# Substitutions in a minibinder against a DUF6265 protein

The target was a DUF6265 domain-containing protein from Sphingomonadaceae.

Target sequence: MRLIMIAALLLPSQLAAQDVRSLGDAASPPATLDQVAWLAGSWRGTGLGGESHESWLPPVHGQMAGIFHQGSDSQLQFYEILQMVERDGSLVLRLKHFNGDLSGWEDNGAESALEFPLVAIENDTAYFSGLTYERIGDDQLLVHLRLRSNGETRIETFDFTRID

Starting binder sequence: EKKLKLLAIFKLSKKSKIVYALFADDDNKLYLFDFSPDDDGIIYANDDDEEVKDIVEYAKKEVKKYFS

Predicted starting complex, target first:
């Protein structure tokens, strides 16, 4: 008897439509860098109301290295240096922020990096906790980022096109 | 849907895991968001309007710094 599963009718459709997920208390699922190797290359697009670029080196030495930069109105706003790292049989996205003069926002040391552990990989879409890399064909990437304000959630989406 | 433009993005300290993002719409109304990549141990302390006001004032000063 699952008529009380009216919530199930709503929940499955809402869960299937969500662009961003959270790991919660669960362990990250098994995964390897090969499953996100398609990120390698360079991407140009829009997000945060401006222009965004992100580039990834192919997997090497147990990780992928990346760089992101954001600008608007012909002004650089910030950079990120990113890593996709295999850890404990799964993946974690790690990053630090920098100003245009390369002064950093985080302390030195591994523990100060922001970390987004893997939640799931489905149909070449990689869901990290709070951030999703959605592959659309060979040349389009959507990156969905969870933002919060007073307990409310907004999804900011970067729309990238492959440029190499 | 409302188009928002990022005006400032910042942390209040190097130790914090919270990144704040200040946006403006076409009418120059301001919107403050935060994000956290890691759910555990992250404090979403800004249910208090007074704390939000203080953060917004800090962000307005940072906007001039970023675009001057």
């Amino acid at each position: 008897m699952r008529l009380i599963m009216i919530a199930a009718l709503l929940l499955p459709s809402q869960l299937a439509a969500q662009d961003v997920r959270s790991l919660g208390d669960a362990a990250s699922p098994p995964a390897t860098l090969d499953q996100v190797a398609w990120l390698a290359g360079s991407w140009r697009g829009t997000g945060l109301g401006g222009e965004s670029h992100e580039s990834w080196l192919p997997p090497v030495h147990g990780q992928m290295a990346g760089i992101f930069h954001q600008g608007s109105d012909s002004q650089l706003q910030f950079y990120e240096i990113l890593q996709m790292v295999e850890r404990d049989g799964s993946l974690v996205l790690r990053l630090k922020h920098f100003n245009g003069d390369l002064s950093g926002w985080e302390d030195n040391g591994a523990e100060s990096a922001l970390e987004f552990p893997l939640v799931a990989i489905e149909n070449d879409t990689a869901y990290f906790s709070g951030l999703t890399y959605e592959r659309i064909g060979d040349d389009q990437l959507l990156v969905h980022l969870r933002l919060r304000s007073n307990g409310e959630t907004r999804i900011e989406t970067f729309d990238f096109t492959r440029i190499d | 849907e409302k188009k928002l433009k990022l005006l400032a993005i910042f942390k209040l300290s190097k130790k914090s895991k919270i990144v704040y993002a200040l946006f403006a719409d076409d009418d120059n109304k301001l919107y403050l968001f935060d994000f956290s990549p890691d759910d555990d141990g992250i404090i979403y302390a800004n249910d208090d309007d007074e704390e939000v006001k203080d953060i917004v004032e800090y962000a307005k000063k940072e906007v001039k710094k970023y675009f001057s």

All structures and binding outcomes here were computed, not measured.

## Trial 1: Y44P

The starting binder served as the first template. Its loop residue Y44, which had no lasting contact with the target, became proline. The variant's predicted affinity was higher, and it became the template.

P44 made no steady contact either, although binder K2 gained a backbone hydrogen bond to target R154. Proline restricts the backbone and may have stiffened the loop in a useful shape.

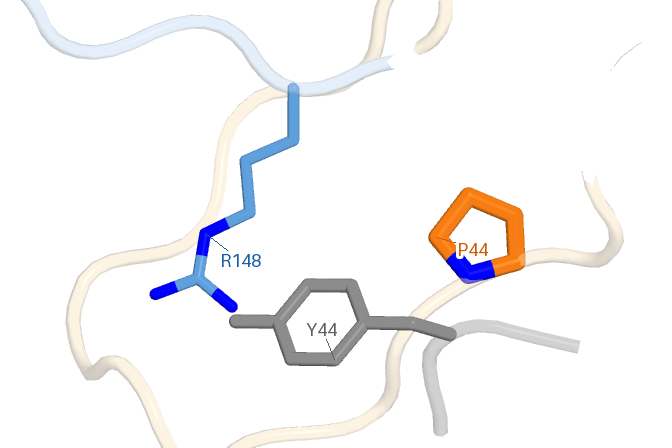
Y44P near target R148, with the old side chain gray, the new one orange and the target's residues blue. Dashes in these pictures mark polar contacts in a single prediction; only those that persist from model to model count as bonds in the text.

## Trial 2: I9T/K14Y/D39G/N46R

Binder I9, in the first strand, lay against target F78 and W105. In the binder's loops, K14 touched target W105, E106 and D107, while N46 grazed target N150. Binder D39 hydrogen-bonded to target S22 and formed salt bridges with target R146 and R148.

Carrying these substitutions, the binder was predicted to be weaker than the template, which was kept. The variant could not be placed reliably on the target. Losing the aspartate's charge or the isoleucine's nonpolar bulk could have mattered, but no substitution was isolated.

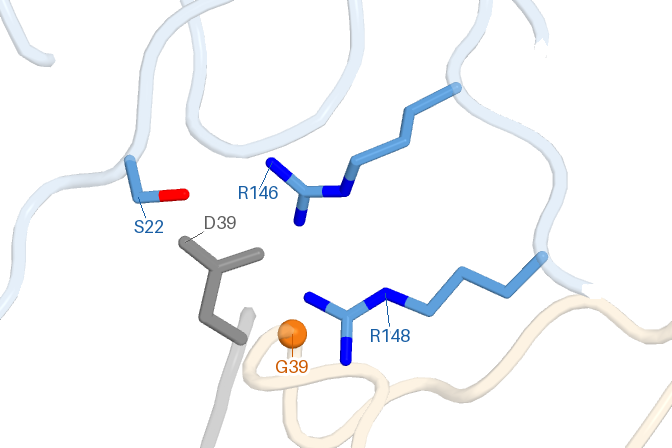
D39G laid onto the earlier design's pose, with target S22, R146 and R148.

## Trial 3: K15R/K17E

Both binder lysines sat in a loop. K15 brushed target D107, while K17 touched target S112 and hydrogen-bonded to the backbone of target E111 and A113. Modelled engagement of the target waned, and the pair was dropped.

R15 formed a salt bridge with target D107, but E17 only skimmed target L114. Target R148 also switched its salt bridge from binder D39 to D34. Glutamate cannot donate hydrogen bonds to backbone carbonyls as lysine does, a loss that may have outweighed the gains.

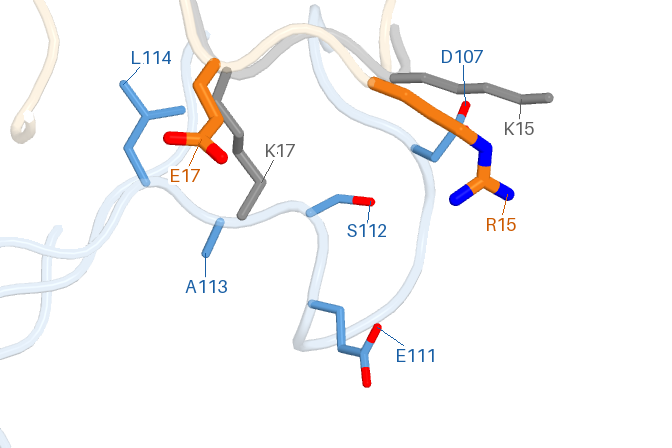
K17E and K15R with target D107, E111, S112, A113 and L114.

## Trial 4: K11M

Binder loop residue K11 rested against target W105 and E106, forming a salt bridge with the latter. On this prediction, K11M would make binding weaker, so the template stood.

No dependable bound arrangement emerged. Methionine resembles lysine's hydrocarbon stem but lacks its charged tip, suggesting that the charge mattered.

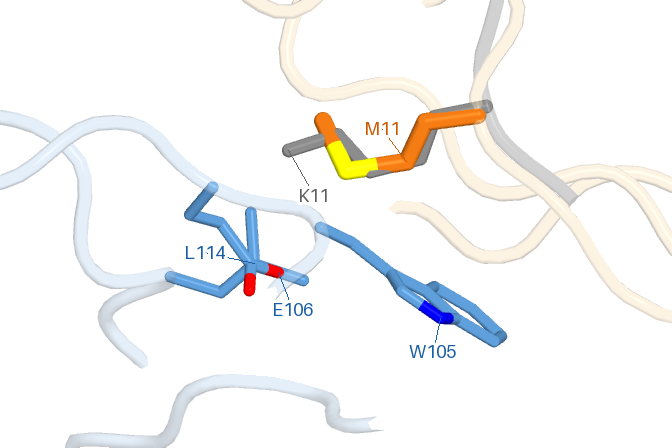
K11M with target W105, E106 and L114.

## Trial 5: K14H/K17L

Binder K14 lay along the target's W105–D107 loop, and binder K17 bonded to the backbone of target E111 and A113. Predicted affinity fell below the template's, and both lysines stayed.

H14 kept the same neighbours and added a hydrogen bond to the backbone of target W105, whereas L17 made only glancing contacts. As with glutamate, the loss of hydrogen bonds from position 17 was a plausible but unisolated cause.

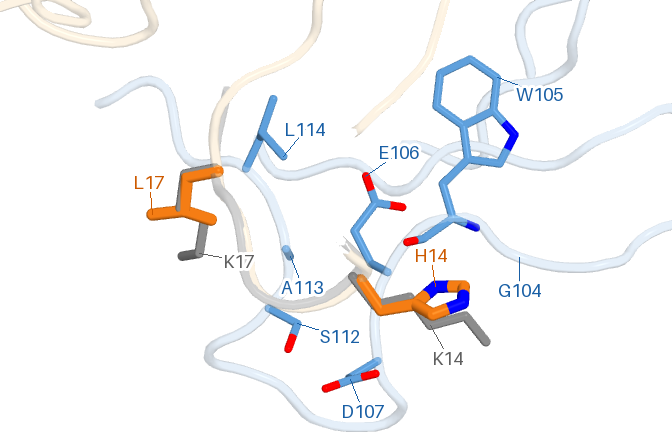
K14H and K17L with target residues including W105, E106, D107 and A113.

## Trial 6: L6T

In the binder's first strand, L6 nestled against target L48 and Q77 and hydrogen-bonded to both through its backbone. With threonine there, the binder was expected to be weaker, and leucine was retained.

The variant's position on the target was uncertain. A shorter, more polar side chain probably covered target L48 less well.

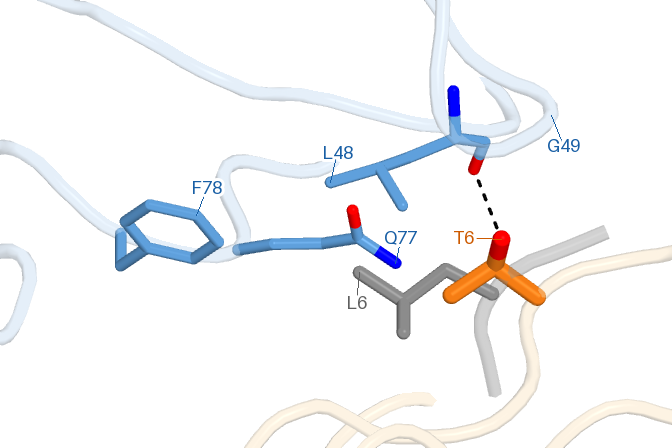
L6T with target L48, G49, Q77 and F78.

## Trial 7: S13W

Binder S13 occupied a loop and had no steady target partner. Computed engagement waned with tryptophan, leaving the template unchanged.

W13 found no partner either, so the contacts did not explain the result.

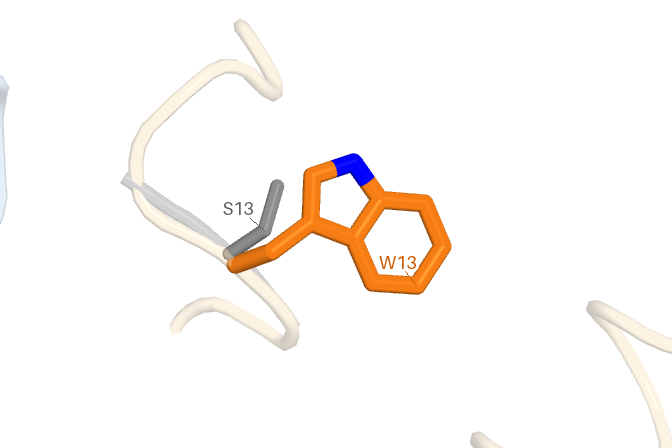
S13W, with no target residue close enough to draw.

## Trial 8: V19T

In the binder's second strand, V19 lightly touched target H97, W105 and L114. The prediction was that V19T would weaken binding, and it was set aside.

T19 kept those light contacts, and binder K14 gained a backbone hydrogen bond with target D107. Threonine is about valine's size, so the cost may have come from placing a hydroxyl in largely nonpolar surroundings.

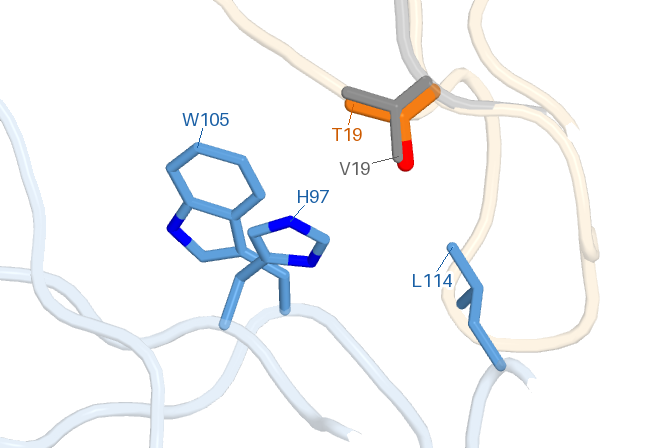
V19T with target H97, W105 and L114.

## Trial 9: K2L/A8V/I9L/D34T

Binder K2, near the N-terminus, and D34, in the third strand, made backbone hydrogen bonds to target R154 and R148, respectively. In the binder's first strand, A8 had no steady contact and I9 met target F78 and W105. Predicted affinity was higher, and all four substitutions entered the template.

L2 and T34 preserved the backbone bonds, V8 stayed out of contact, and L9 met the same aromatic pair. Binder F23 newly reached target E156. Leucine may have fitted the aromatic patch better, but the credit could not be divided.

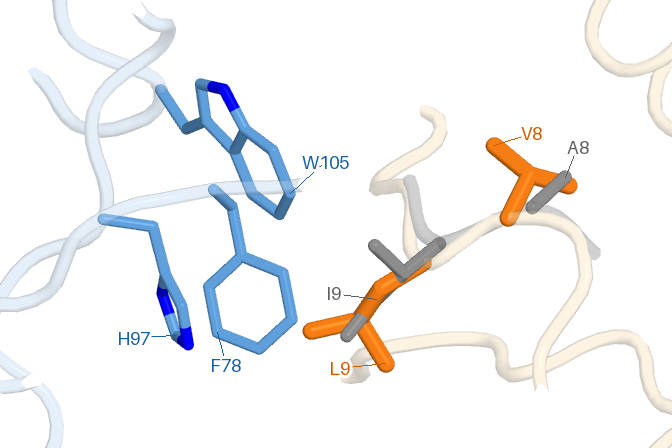
I9L and A8V with target F78, H97 and W105.

## Trial 10: K11E

This substitution reversed the charge of binder K11, the salt-bridge partner of target E106. Carrying K11E, the binder was modelled as weaker than the template, so lysine remained.

E11 still lay against target W105 and E106, but the two nearby negative charges probably repelled each other. Binder K17 also lost its hydrogen bond to target A113.

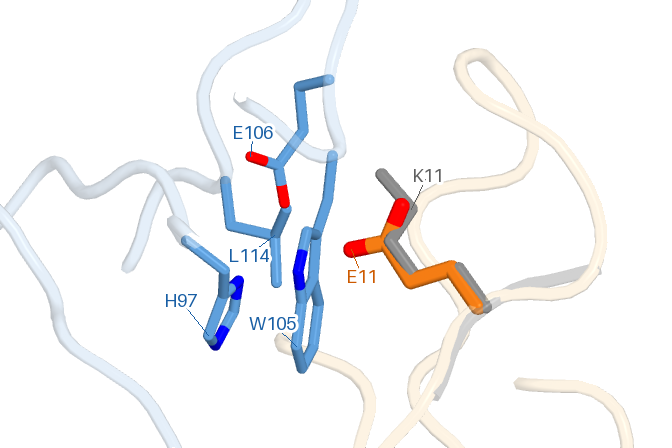
K11E with target H97, W105, E106 and L114.

## Trial 11: F23M/F35V

Binder F23, in the second strand, contacted target L48, L147 and E156. Binder F35, in the third, contacted target F116, L145 and L147. Predicted engagement intensified, and the variant became the template.

M23 retained only target L48, and V35 retained target L145 and L147. Meanwhile, binder P37 gained backbone hydrogen bonds to target S129 and R146. Together, the smaller hydrophobic side chains may have let the neighbouring loop settle closer.

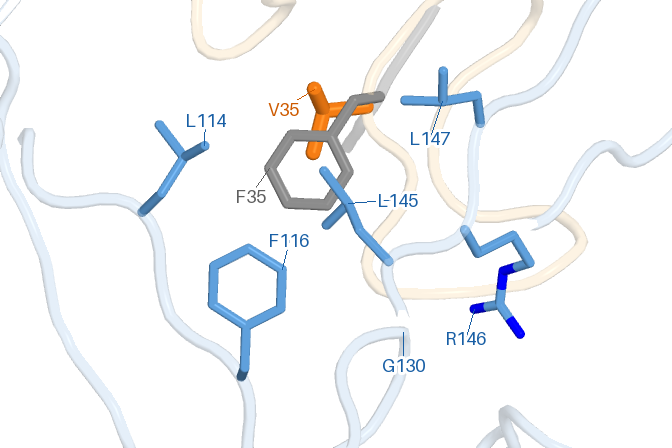
F35V with target residues including F116, L145, R146 and L147.

## Trial 12: E50P

E50 sat in the binder's helix without a steady target contact. On this prediction, E50P would make binding no different, and it was not adopted.

P50 also stayed clear of the target. Proline often disrupts helices, but this site apparently tolerated it.

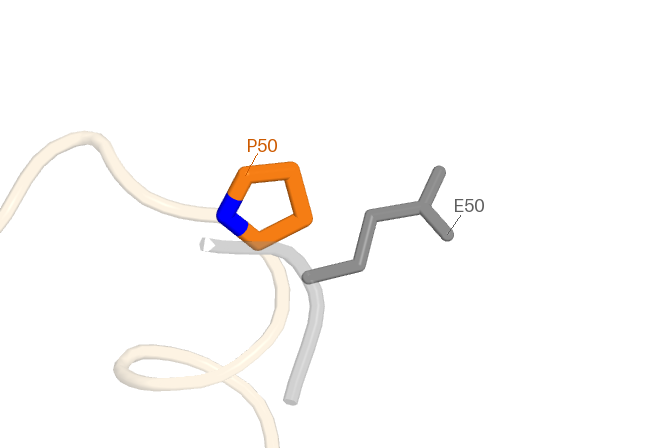
E50P, with no target residue within drawing range.

## Trial 13: N46D

Binder loop residue N46 only grazed target N150. The variant's computed affinity was similar to that of the template, which was kept.

D46 had no steady contact, suggesting that the original light touch contributed little.

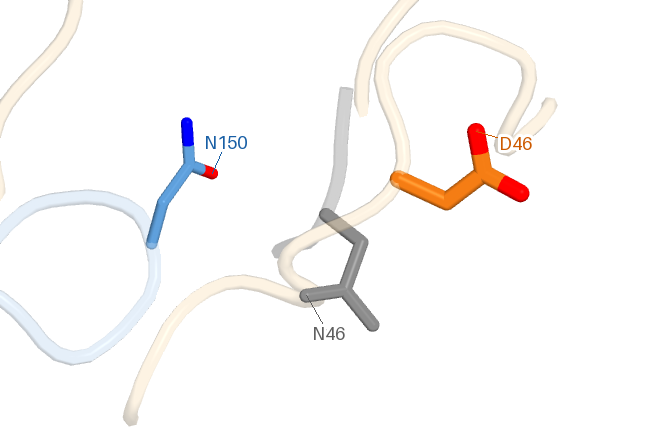
N46D with target N150.

## Trial 14: K11M/N46D

Binder K11 touched target W105 and paired with target E106, while binder N46 brushed target N150. With both replaced, the binder was predicted to be weaker, and the template stood.

M11 kept the packing but lost the salt bridge. D46 settled against target N150, and binder I43 against target R148. Since N46D alone had been about neutral, the missing lysine charge was the likelier cause.

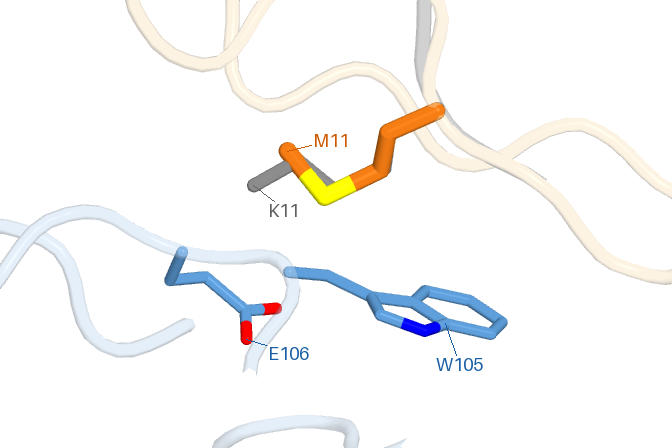
K11M with target W105 and E106.

## Trial 15: E62L

E62, in the binder's helix, had no lasting target contact. Modelled engagement intensified with leucine, and E62L joined the template.

L62 made no steady contact itself, but binder F67 now rested on target Q77. The benefit was probably indirect, perhaps arising from altered packing of the helix within the binder.

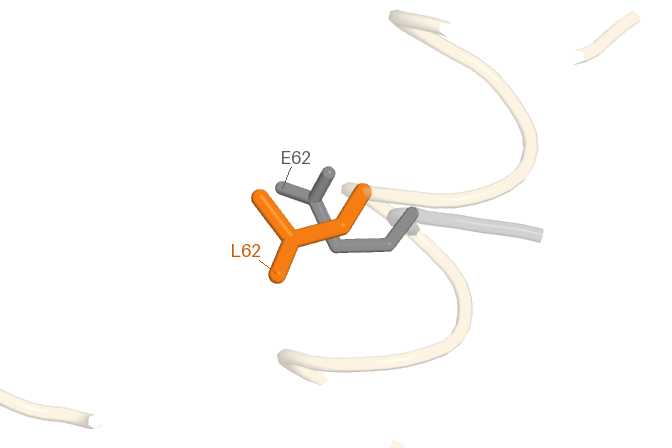
E62L, with no target residue near enough to show.

## Trial 16: K11M/S13N

Binder K11 still held its salt bridge to target E106, and binder S13 now skimmed target W105. The pair of substitutions was predicted to weaken binding and was dropped.

M11 touched target W105 and E106 without the bridge, and N13 had no steady contact. Binder K14 shifted from target W105 toward G104 and D107, and binder K5 gained a salt bridge with target D73. These gains apparently did not offset the lost charge pair, though S13N may also have contributed.

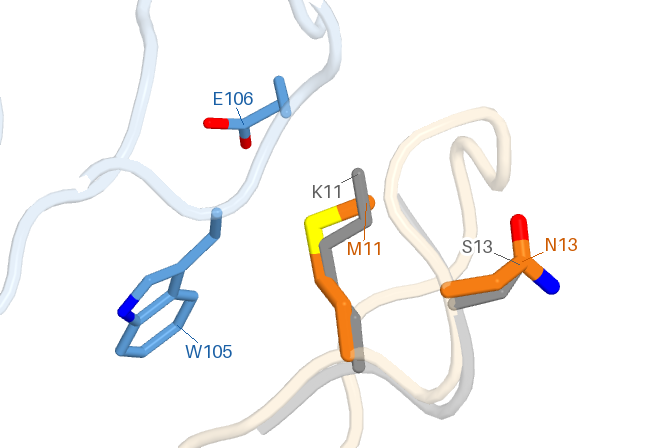
K11M and S13N with target W105 and E106.

## Trial 17: N46D

In the current template, binder N46 had no steady target contact. Predicted affinity with aspartate was similar, and asparagine stayed.

D46 just reached target N150, again consistent with a peripheral position.

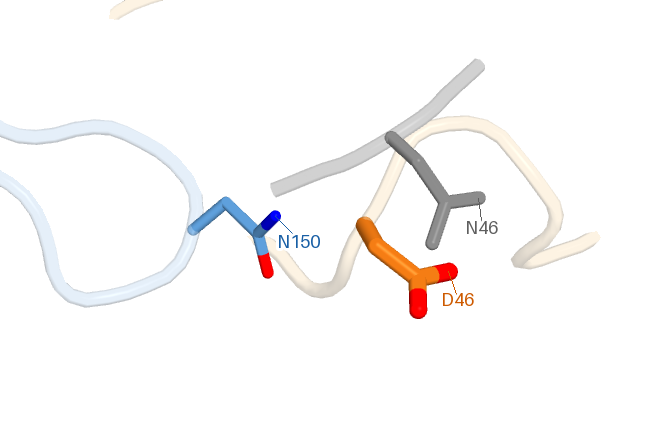
N46D beside target N150.

## Trial 18: I42K

Binder loop residue I42 lacked a steady target partner. Carrying I42K, the binder was expected to bind about as well as the template, which was retained.

K42 had no partner either. Binder V35 gained packing against target L145 and L147, and binder P37 against target E115, while binder S36 lost a backbone hydrogen bond to target R146. These shifts may have cancelled out.

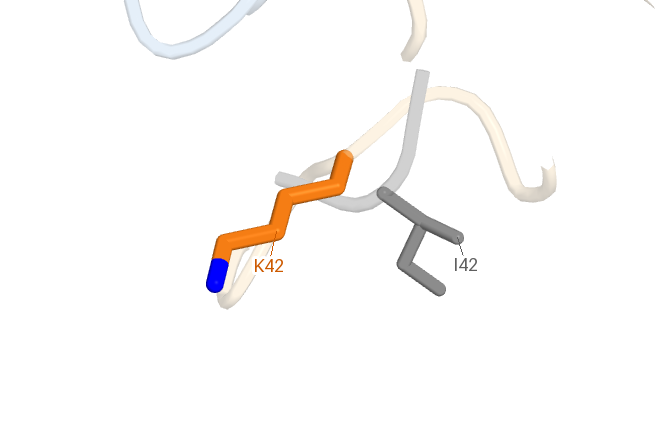
I42K, with no target residue close enough to draw.

## Trial 19: K11Y

Tyrosine replaced binder K11, which lay against target W105 and paired with target E106. Computed engagement waned, and the template kept its lysine.

Y11 touched both residues and hydrogen-bonded to target E106. Binder V35 and P37 gained packing, but binder K14 lost contact with target W105 and E106, and binder K15 lost its salt bridge to target D107. A neutral ring seemed a poor replacement for the charge and may have displaced the loop.

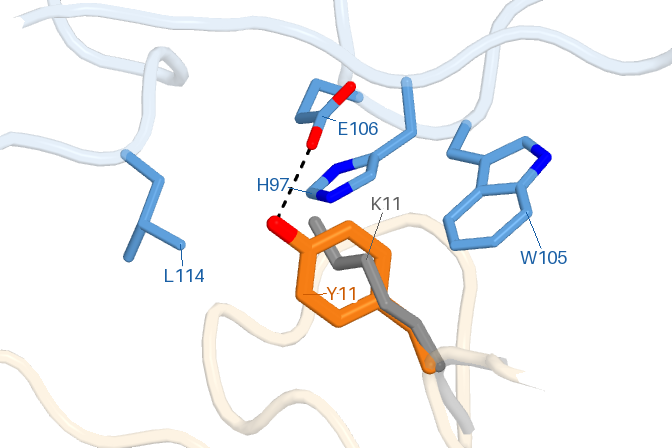
K11Y with target H97, W105, E106 and L114.

## The final design

The best design came from trial 15 and carried K2L/A8V/I9L/F23M/D34T/F35V/Y44P/E62L. It was predicted to bind far better than the starting binder, with a confidently modelled interface.

Final sequence: ELKLKLLVLFKLSKKSKIVYALMADDDNKLYLFTVSPDDDGIIPANDDDEEVKDIVEYAKKLVKKYFS

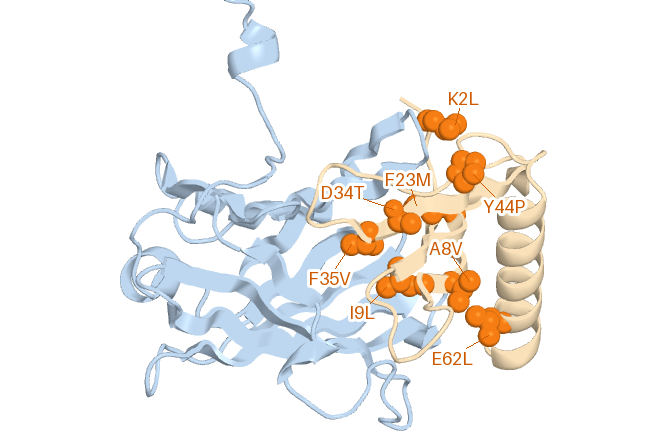
The final complex, with the target pale blue, the binder pale orange and the side chains that differ from the start as orange spheres.

## What this target wants from a binder

The predictions favored lysines facing the target's W105–A113 stretch. The clearest case was binder K11, opposite target E106, where methionine, glutamate and tyrosine all fared worse. Binder K14, K15 and K17 extended this contact, and binder D39 supplied a negative charge for target R146 and R148, although those four were changed only in combinations.

On the binder's strands, the predictions favored medium-sized nonpolar side chains: L6 and M23 against target L48, L9 against target F78 and W105, and V19 against target L114. Methionine and valine at binder positions 23 and 35 together outperformed two phenylalanines. Binder F33, never varied, covered target L147–S149 and R154. Backbone hydrogen bonds tied binder L6 to target L48, binder T34 to target R148, and binder S36–D38 to target R146.

Away from direct contact, the predictions favored binder P44 and L62 and were indifferent to I42K, N46D and E50P. They argued against removing the positive charge at binder position 11, placing threonine at 6 or 19, introducing tryptophan at 13 and, less certainly, giving up the hydrogen-bond donor at 17.